# Fitting a helical minibinder to an LprI-like domain

The starting design is a helical minibinder of 72 residues with no reliably predicted position on its target, a lysozyme inhibitor LprI-like N-terminal domain-containing protein from Paraburkholderia. All structures here are computed, and each mutation's effect is inferred from how a model rates the predicted interface, with nothing measured.

Target sequence: MRHTDPVVLSIALALSGSVQAETIYSGEFDYRTFQPSSRYFAGHAPAEIAHLCDTGEHASTADMEQCAHAKFERAEATLLHKFDAVATAFRKSDSEAEKENEPLALPHISKARSAWINYRDETCYSVAYKNGPASSRYVSFWECMTTITQAHTKELDALLKSPM

Starting binder sequence: LFEFLLIVFLELLEKNGGNYKKAADELSAQYGEELKNSKKLKKEAKEFAKEVKKQSPKELKAVEFMVDFFFA

A model of the two together, with the target as the first chain:
């Protein structure tokens, strides 16, 4: 009825489809199929999002889930850049090691990254499922992901600062 | 940023038995937003290629593929 009804229905169906995966609180989930938090917050000013996430004022469960998701996304971006710095430094020292027929470090830190991702993901799935079928399981999941990711960034920082 | 993406791309190449297209599709699925920095990444990739050119033919081939596929 009226032009707004078809447009509203289309938007609502798209939003419902996107949000329904993250509002299912039982059974297994794969976080890699979730949309980025920016999709959830589309159309909101950055200051509105920051206030909502920093204070929790009038935040729905979905708001808090996506605030936690966004925090993980920032932690992951920070780690990505830290690993890039480590890889750059290790490549430089590996060029000297190669001249001396010594073992290279960079291949091992790369394998460690892959193993660490599996460790992080399995740990945080365990944390989420330990809570049972509860509306808080995704906040718990993203907080676990953030904590482990931030800890790893500190470990990589320590590698860059090691006396050589 | 480029060195991180290269390292991930090389991992995906190994995982996919050397299939460049499949590895590139997976890289896009995981780091599509980072890959949109194409001007910055193209510059970093060219600088990286100069450093690795004489030392690592495998890495150079991967860098050249990424430049052509992602940053052309």
């Amino acid at each position: 009825m009226r032009h707004t009804d078809p447009v509203v229905l289309s938007i609502a169906l798209a939003l419902s489809g996107s949000v329904q995966a993250e509002t299912i609180y039982s059974g297994e989930f794969d976080y890699r199929t979730f949309q980025p938090s920016s999709r959830y917050f589309a159309g909101h000013a950055p200051a509105e999002i920051a206030h909502l996430c920093d204070t929790g004022e009038h935040a729905s469960t979905a708001d808090m889930e996506q605030c936690a998701h966004a925090k993980f996304e920032r932690a992951e971006a920070t780690l990505l850049h830290k690993f890039d710095a480590v890889a750059t430094a290790f490549r430089k020292s590996d060029s000297e090691a190669e001249k001396e027929n010594e073992p290279l470090a960079l291949p091992h830190i790369s394998k460690a990254r892959s193993a660490w991702i599996n460790y992080r993901d399995e740990t945080c799935y365990s944390v989420a499922y330990k809570n049972g079928p509860a509306s808080s399981r995704y906040v718990s999941f993203w907080e676990c992901m953030t904590t482990i990711t931030q800890a790893h960034t500190k470990e990589l920082d320590a590698l860059l600062k090691s006396p050589m | 940023l480029f060195e991180f993406l290269l390292i991930v791309f090389l991992e995906l190449l190994e995982k996919n038995g050397g299939n460049y297209k499949k590895a590139a599709d997976e890289l896009s699925a995981q780091y599509g937003e980072e890959l949109k920095n194409s001007k910055k990444l193209k510059k970093e990739a060219k600088e990286f290629a100069k450093e690795v050119k004489k030392q690592s033919p495998k890495e150079l081939k991967a860098v050249e593929f990424m430049v052509d596929f992602f940053f052309a």

Each mutant is made from the best design so far, called the parent, and compared with it. Only a better predicted binder replaces the parent and passes on its mutations.

## Along helix 1

What does I7V do? It removes one carbon from a helix 1 side chain that has no assignable target contacts, and the predicted effect is negative. The mutant has no settled placement either, so contacts cannot explain the difference.

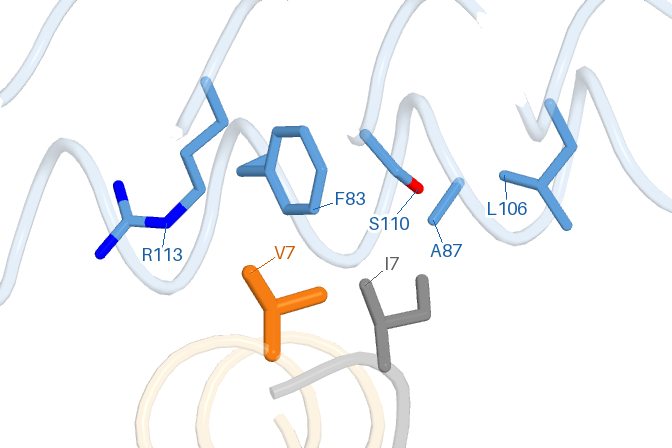
I7V with target F83, A87, L106, S110 and R113, showing the old side chain in gray, the new one in orange and target residues in blue. In every panel, a dashed line is a polar contact in that particular model; the text follows the consensus of the predictions, so the two can differ.

Next door, what happens when L6F makes a leucine, also without defined contacts, aromatic? This mutant is a better predicted binder and becomes the parent. The binder now takes a definite position against the target's helices. F6 only grazes target R91, so its contribution may be indirect, perhaps through how helix 1 is packed.

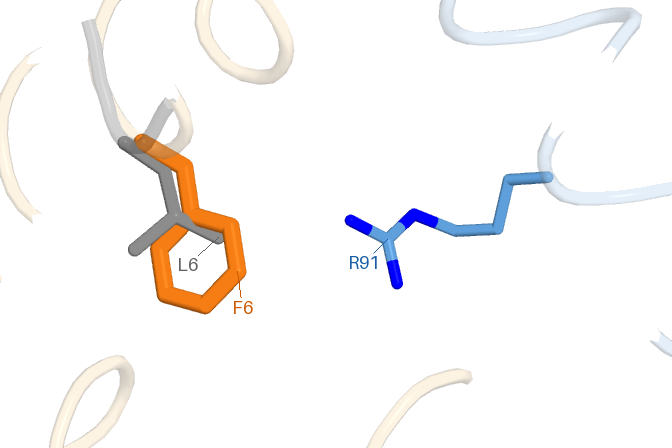
L6F beside target R91.

How does phenylalanine fare at position 3, in E3F? Binder E3 forms a salt bridge with target R91, rests against A87, T88 and R91, and has a backbone hydrogen bond to D84. The mutation is predicted to impair binding severely. No dependable placement remains, plausibly because a bulky, neutral ring cannot pair with arginine as a carboxylate does.

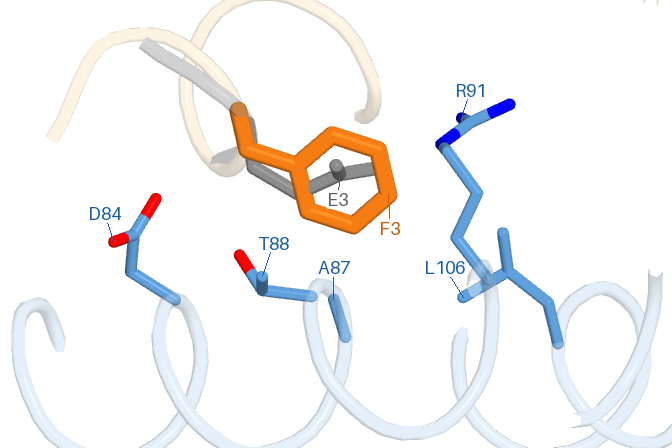
E3F laid onto the parent's pose, with target D84, A87, T88, R91 and L106.

What comes of F4Q, which exchanges a ring for a polar amide? Binder F4 nestles among target L80, F83, D84 and R113, with a backbone hydrogen bond to D84. The predicted effect is strongly negative, and the binder loses its defined position. Glutamine still offers a backbone, so the likely loss is the broad nonpolar surface that covers the target's leucine and phenylalanine.

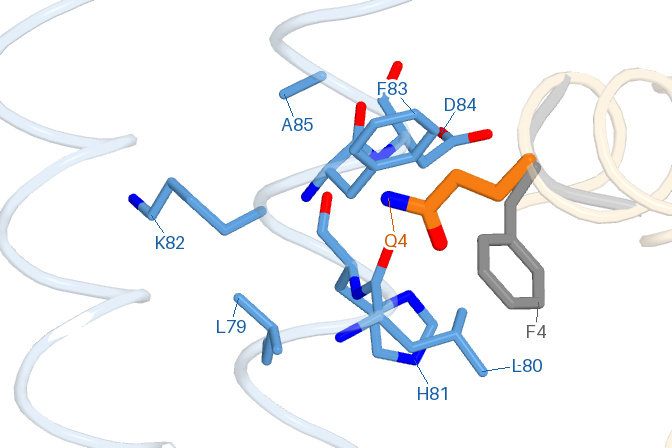
F4Q overlaid on the parent's pose, with target residues including L80, F83 and D84.

What about F4E+A29D+E59Y? Besides changing F4, this replaces A29 in helix 2, which has no lasting target contact, and E59 in helix 4, which forms a salt bridge with target R91. The result is a much poorer predicted binder, with no clear placement. Putting a charge against a hydrophobic patch, beside acidic target D84, could be enough, but the three effects cannot be separated.

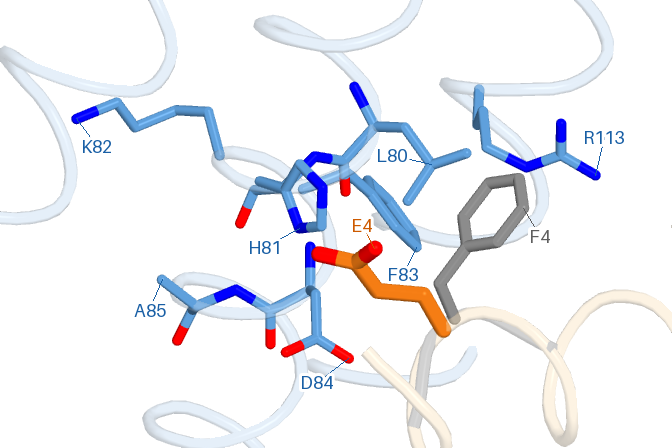
F4E from the triple mutant, laid onto the parent's pose near target L80, F83, D84 and R113.

How does the design respond to F2L, where the original ring only brushes target D84? Binding is predicted to be greatly impaired, and the model can no longer place the binder with confidence. So light a contact does not explain this. F2 may instead help hold the start of helix 1 in shape.

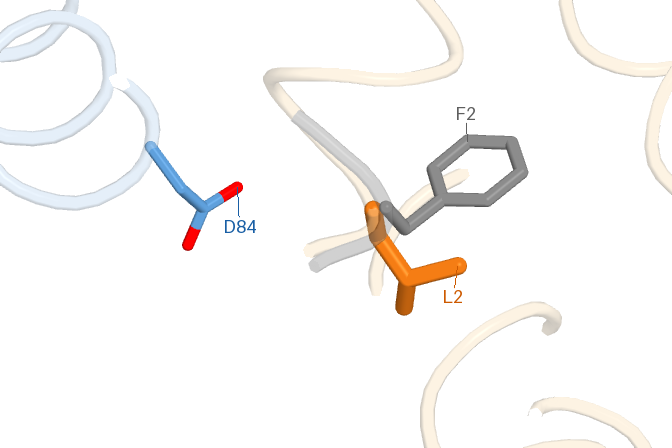
F2L superimposed on the parent's pose beside target D84.

## Helix 2 and the C-terminal loop

In helix 2, E34 lies against target L80, so what does E34Y change? It is predicted to improve binding, and it joins L6F in the parent. Y34 touches the same leucine. An aromatic ring is probably a more suitable neighbor for that nonpolar side chain than a carboxylate, which prefers to stay in water.

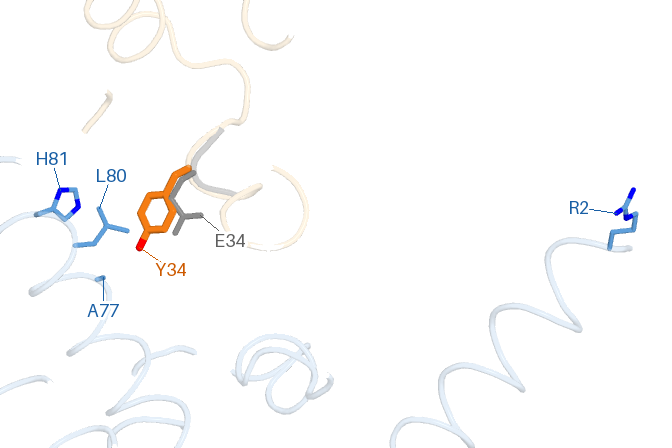
E34Y with target R2, A77, L80 and H81.

What follows from F71L, at a C-terminal loop position with no persistent target contact? This mutant is a poorer predicted binder. L71 also stays off the target, but contacts shift elsewhere: binder Y31 loses its hydrogen bond to target R113, binder L1 meets target H81, and binder E3 trades packing for a hydrogen bond at target T88. How the loop would cause these shifts is unclear.

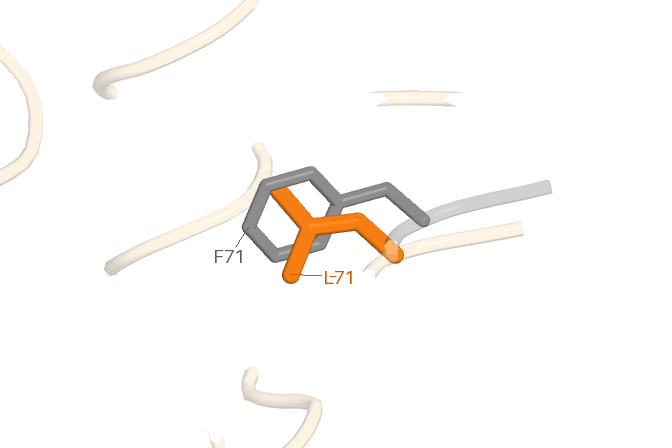
F71L, with no target residue near enough to draw.

## Around target R91

What if E3K reverses the charge of the glutamate that pairs with target R91 and lies on A87 and T88? The predicted effect is negative. K3 keeps the backbone bond to target D84 and both touches and hydrogen-bonds to T88, but the salt bridge is gone. Other contacts rearrange, with binder E11 gaining a hydrogen bond to target S110 and binder Y31 losing its bond to R113. Losing the charge pairing is the likeliest cost.

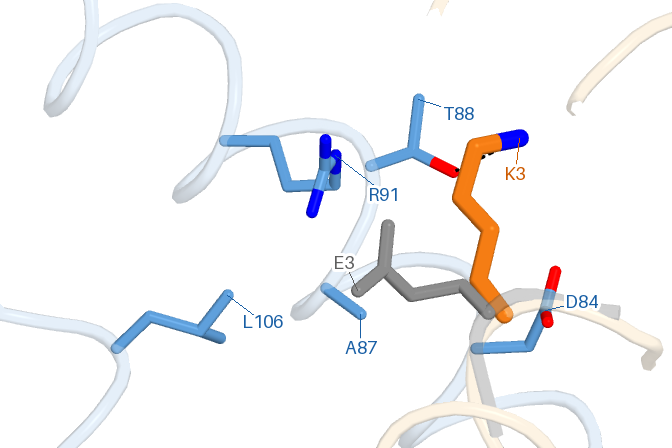
E3K among target D84, A87, T88, R91 and L106.

And if E3I replaces that same glutamate with a branched hydrocarbon? This is predicted to impair binding. I3 retains the contacts with target D84, A87 and T88 but not R91, and new contacts elsewhere, including binder Y34 against target A77, do not compensate. All three substitutions at position 3 remove the acid, which suggests that the salt bridge matters. Phenylalanine's bulk may account for its larger penalty.

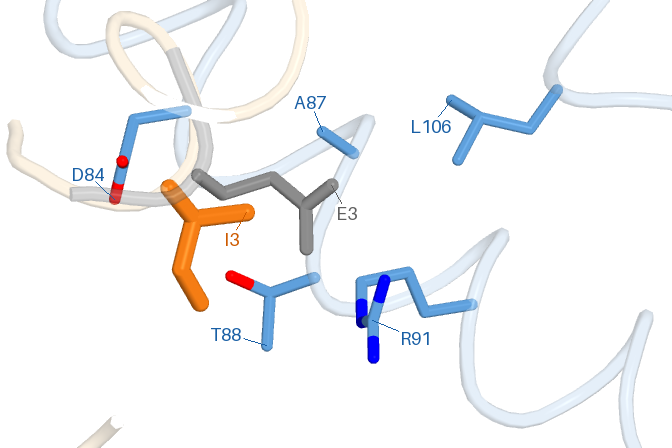
E3I with target D84, A87, T88, R91 and L106.

How does F48V+E51D+A72P compare? In helix 3, F48 leans on target R91, while E51 has no stable target contact, and neither does terminal A72. The combination is a better predicted binder, and all three mutations are carried forward.

V48 now only skims R91, D51 settles against it, and binder Q55 gains a hydrogen bond to it. P72 stays off the target, and binder Y31 loses its bond to target R113. Removing the large ring may let polar groups gather around the arginine, though no single mutation can be credited.

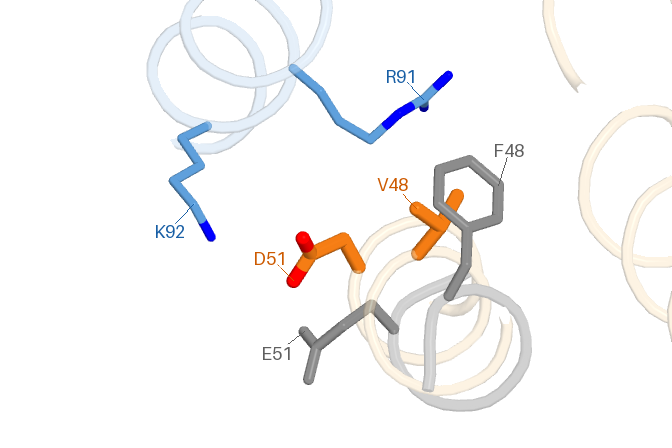
F48V and E51D beside target R91 and K92.

## The chain ends and the helices between

At the N-terminus, what does L1N do to a residue whose contact is a backbone hydrogen bond with target D84? The predicted effect is sharply negative, leaving the binder without a reliable position. Asparagine could in principle make the same bond, so the contact alone gives no explanation. The side chain may influence how the first turn of helix 1 presents its backbone.

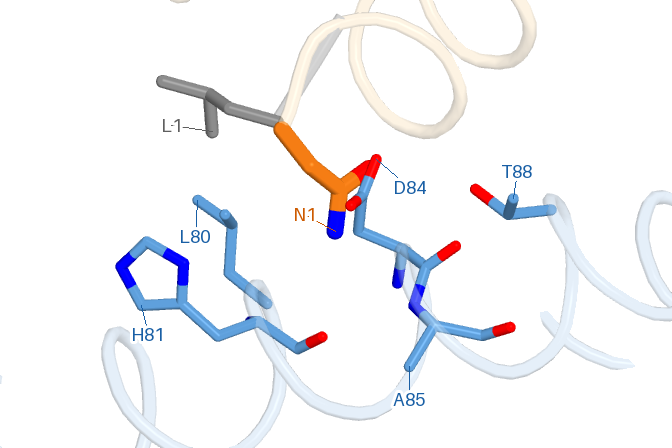
L1N laid onto the parent's pose, with target L80, H81, D84, A85 and T88.

Back in helix 3, V52 sits against target R91, so what happens when V52F enlarges it? The mutant is a poorer predicted binder. F52 still touches R91 and binder V48 packs more fully against it, but the hydrogen bond from binder Q55 disappears. The ring may disturb the polar arrangement around the arginine.

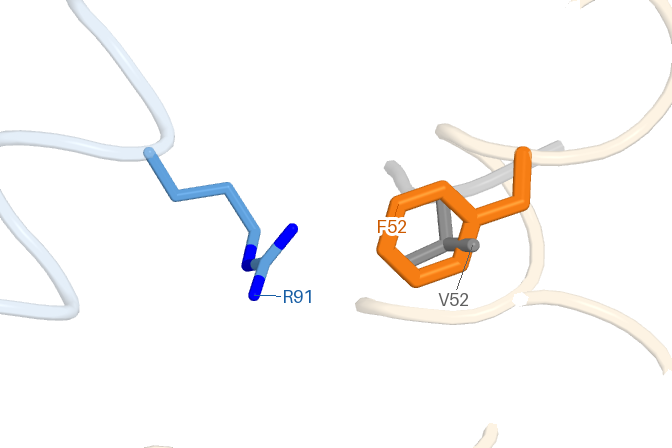
V52F next to target R91.

What is the effect of I7E, now that binder I7 rests on target F83 and L106? It is predicted to impair binding heavily, and the complex loses its defined arrangement. Burying a carboxylate against two hydrophobic residues is probably costly. Together with I7V, this suggests that the position needs both nonpolar character and enough reach.

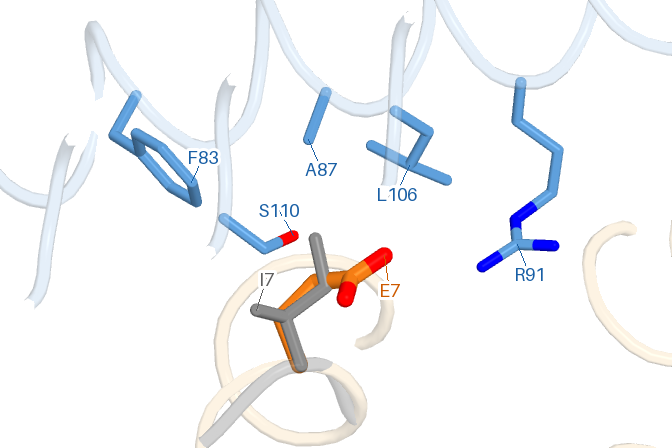
I7E overlaid on the parent's pose, with target F83, A87, R91, L106 and S110.

How does L1Y fare, placing an aromatic ring on the residue whose backbone bonds to target D84? Its predicted effect is negative, though less so than that of L1N. Y1 lies against target L80 and H81, and binder V48 packs more fully on target R91, but position 1 loses its backbone bond. The new packing seems to be a poor trade for that anchor.

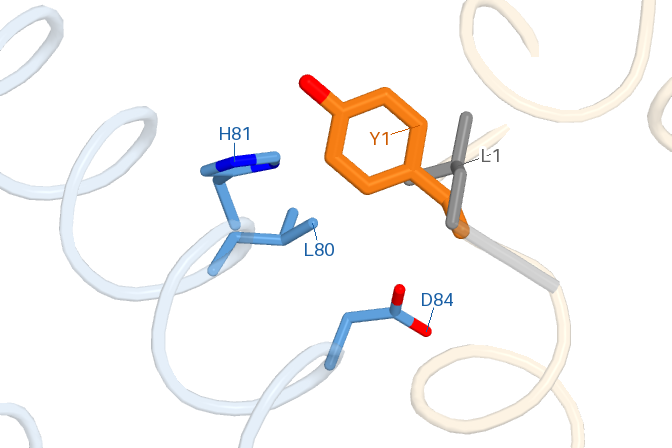
L1Y with target L80, H81 and D84.

In helix 4, what does E59M do by swapping a salt bridge partner of target R91 for a neutral side chain? It yields a far poorer predicted binder. M59 makes no sustained target contact, and binder Q55 loses its hydrogen bond to R91. Binder D51 picks up a salt bridge with R91 and E11 a hydrogen bond with target S110, without making up the loss. E59 may help orient the arginine for its other partners.

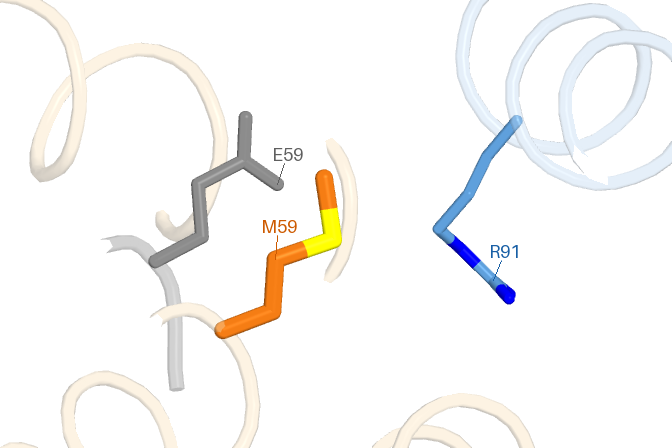
E59M beside target R91.

What does F71L do in the current parent, where F71 still has no regular contact with the target? This time it is predicted to improve binding, and it is kept. L71 makes no steady contact either, so the interface offers no direct explanation. The two parents differ only by F48V+E51D+A72P, so the effect appears to depend on that background, possibly on the neighboring proline.

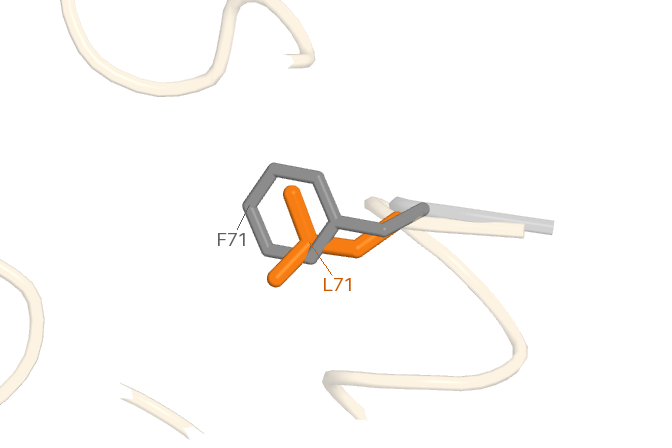
F71L, with no target residue within drawing range.

## The whole interface

The best design carries L6F+E34Y+F48V+E51D+F71L+A72P. It is a far better predicted binder than the start and has a confidently modelled interface.

Its sequence: LFEFLFIVFLELLEKNGGNYKKAADELSAQYGEYLKNSKKLKKEAKEVAKDVKKQSPKELKAVEFMVDFFLP

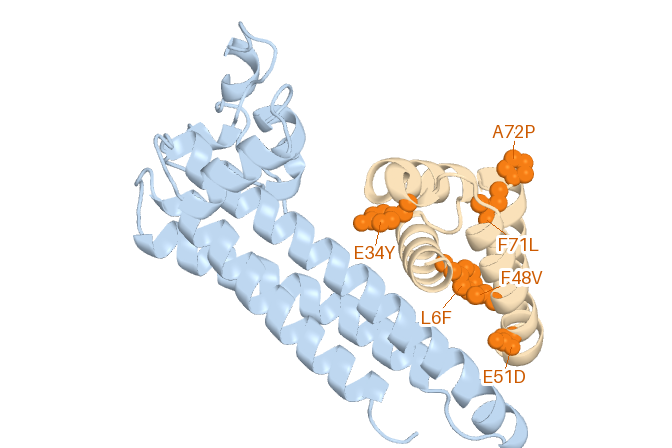
The final complex, with the target in pale blue, the binder in pale orange and side chains that differ from the start as orange spheres.

The predictions favor nonpolar cover for target L80 and F83: phenylalanine at binder position 4, isoleucine at 7, and the tyrosines at 31 and 34 against L80. Alongside, binder L1, E3 and F4 make backbone hydrogen bonds to target D84, and binder E11 pairs with target R113 and hydrogen-bonds to S114. Phenylalanines at 2 and 6 are preferred despite little direct contact.

Around target R91, the predictions favor acidic and polar partners, with compact valines at binder positions 48 and 52. Binder E3 supplies the salt bridge, D51 touches R91 while pairing with target K92, and Q55 hydrogen-bonds to target R91 and S95. Glutamate is also favored at 59, although its salt bridge is not among the final design's contacts.

The changes to avoid, by these predictions, are polar or charged side chains at 4, a shorter or acidic one at 7, loss of the acids at 3 and 59, a large ring at 52, and asparagine or tyrosine in place of L1.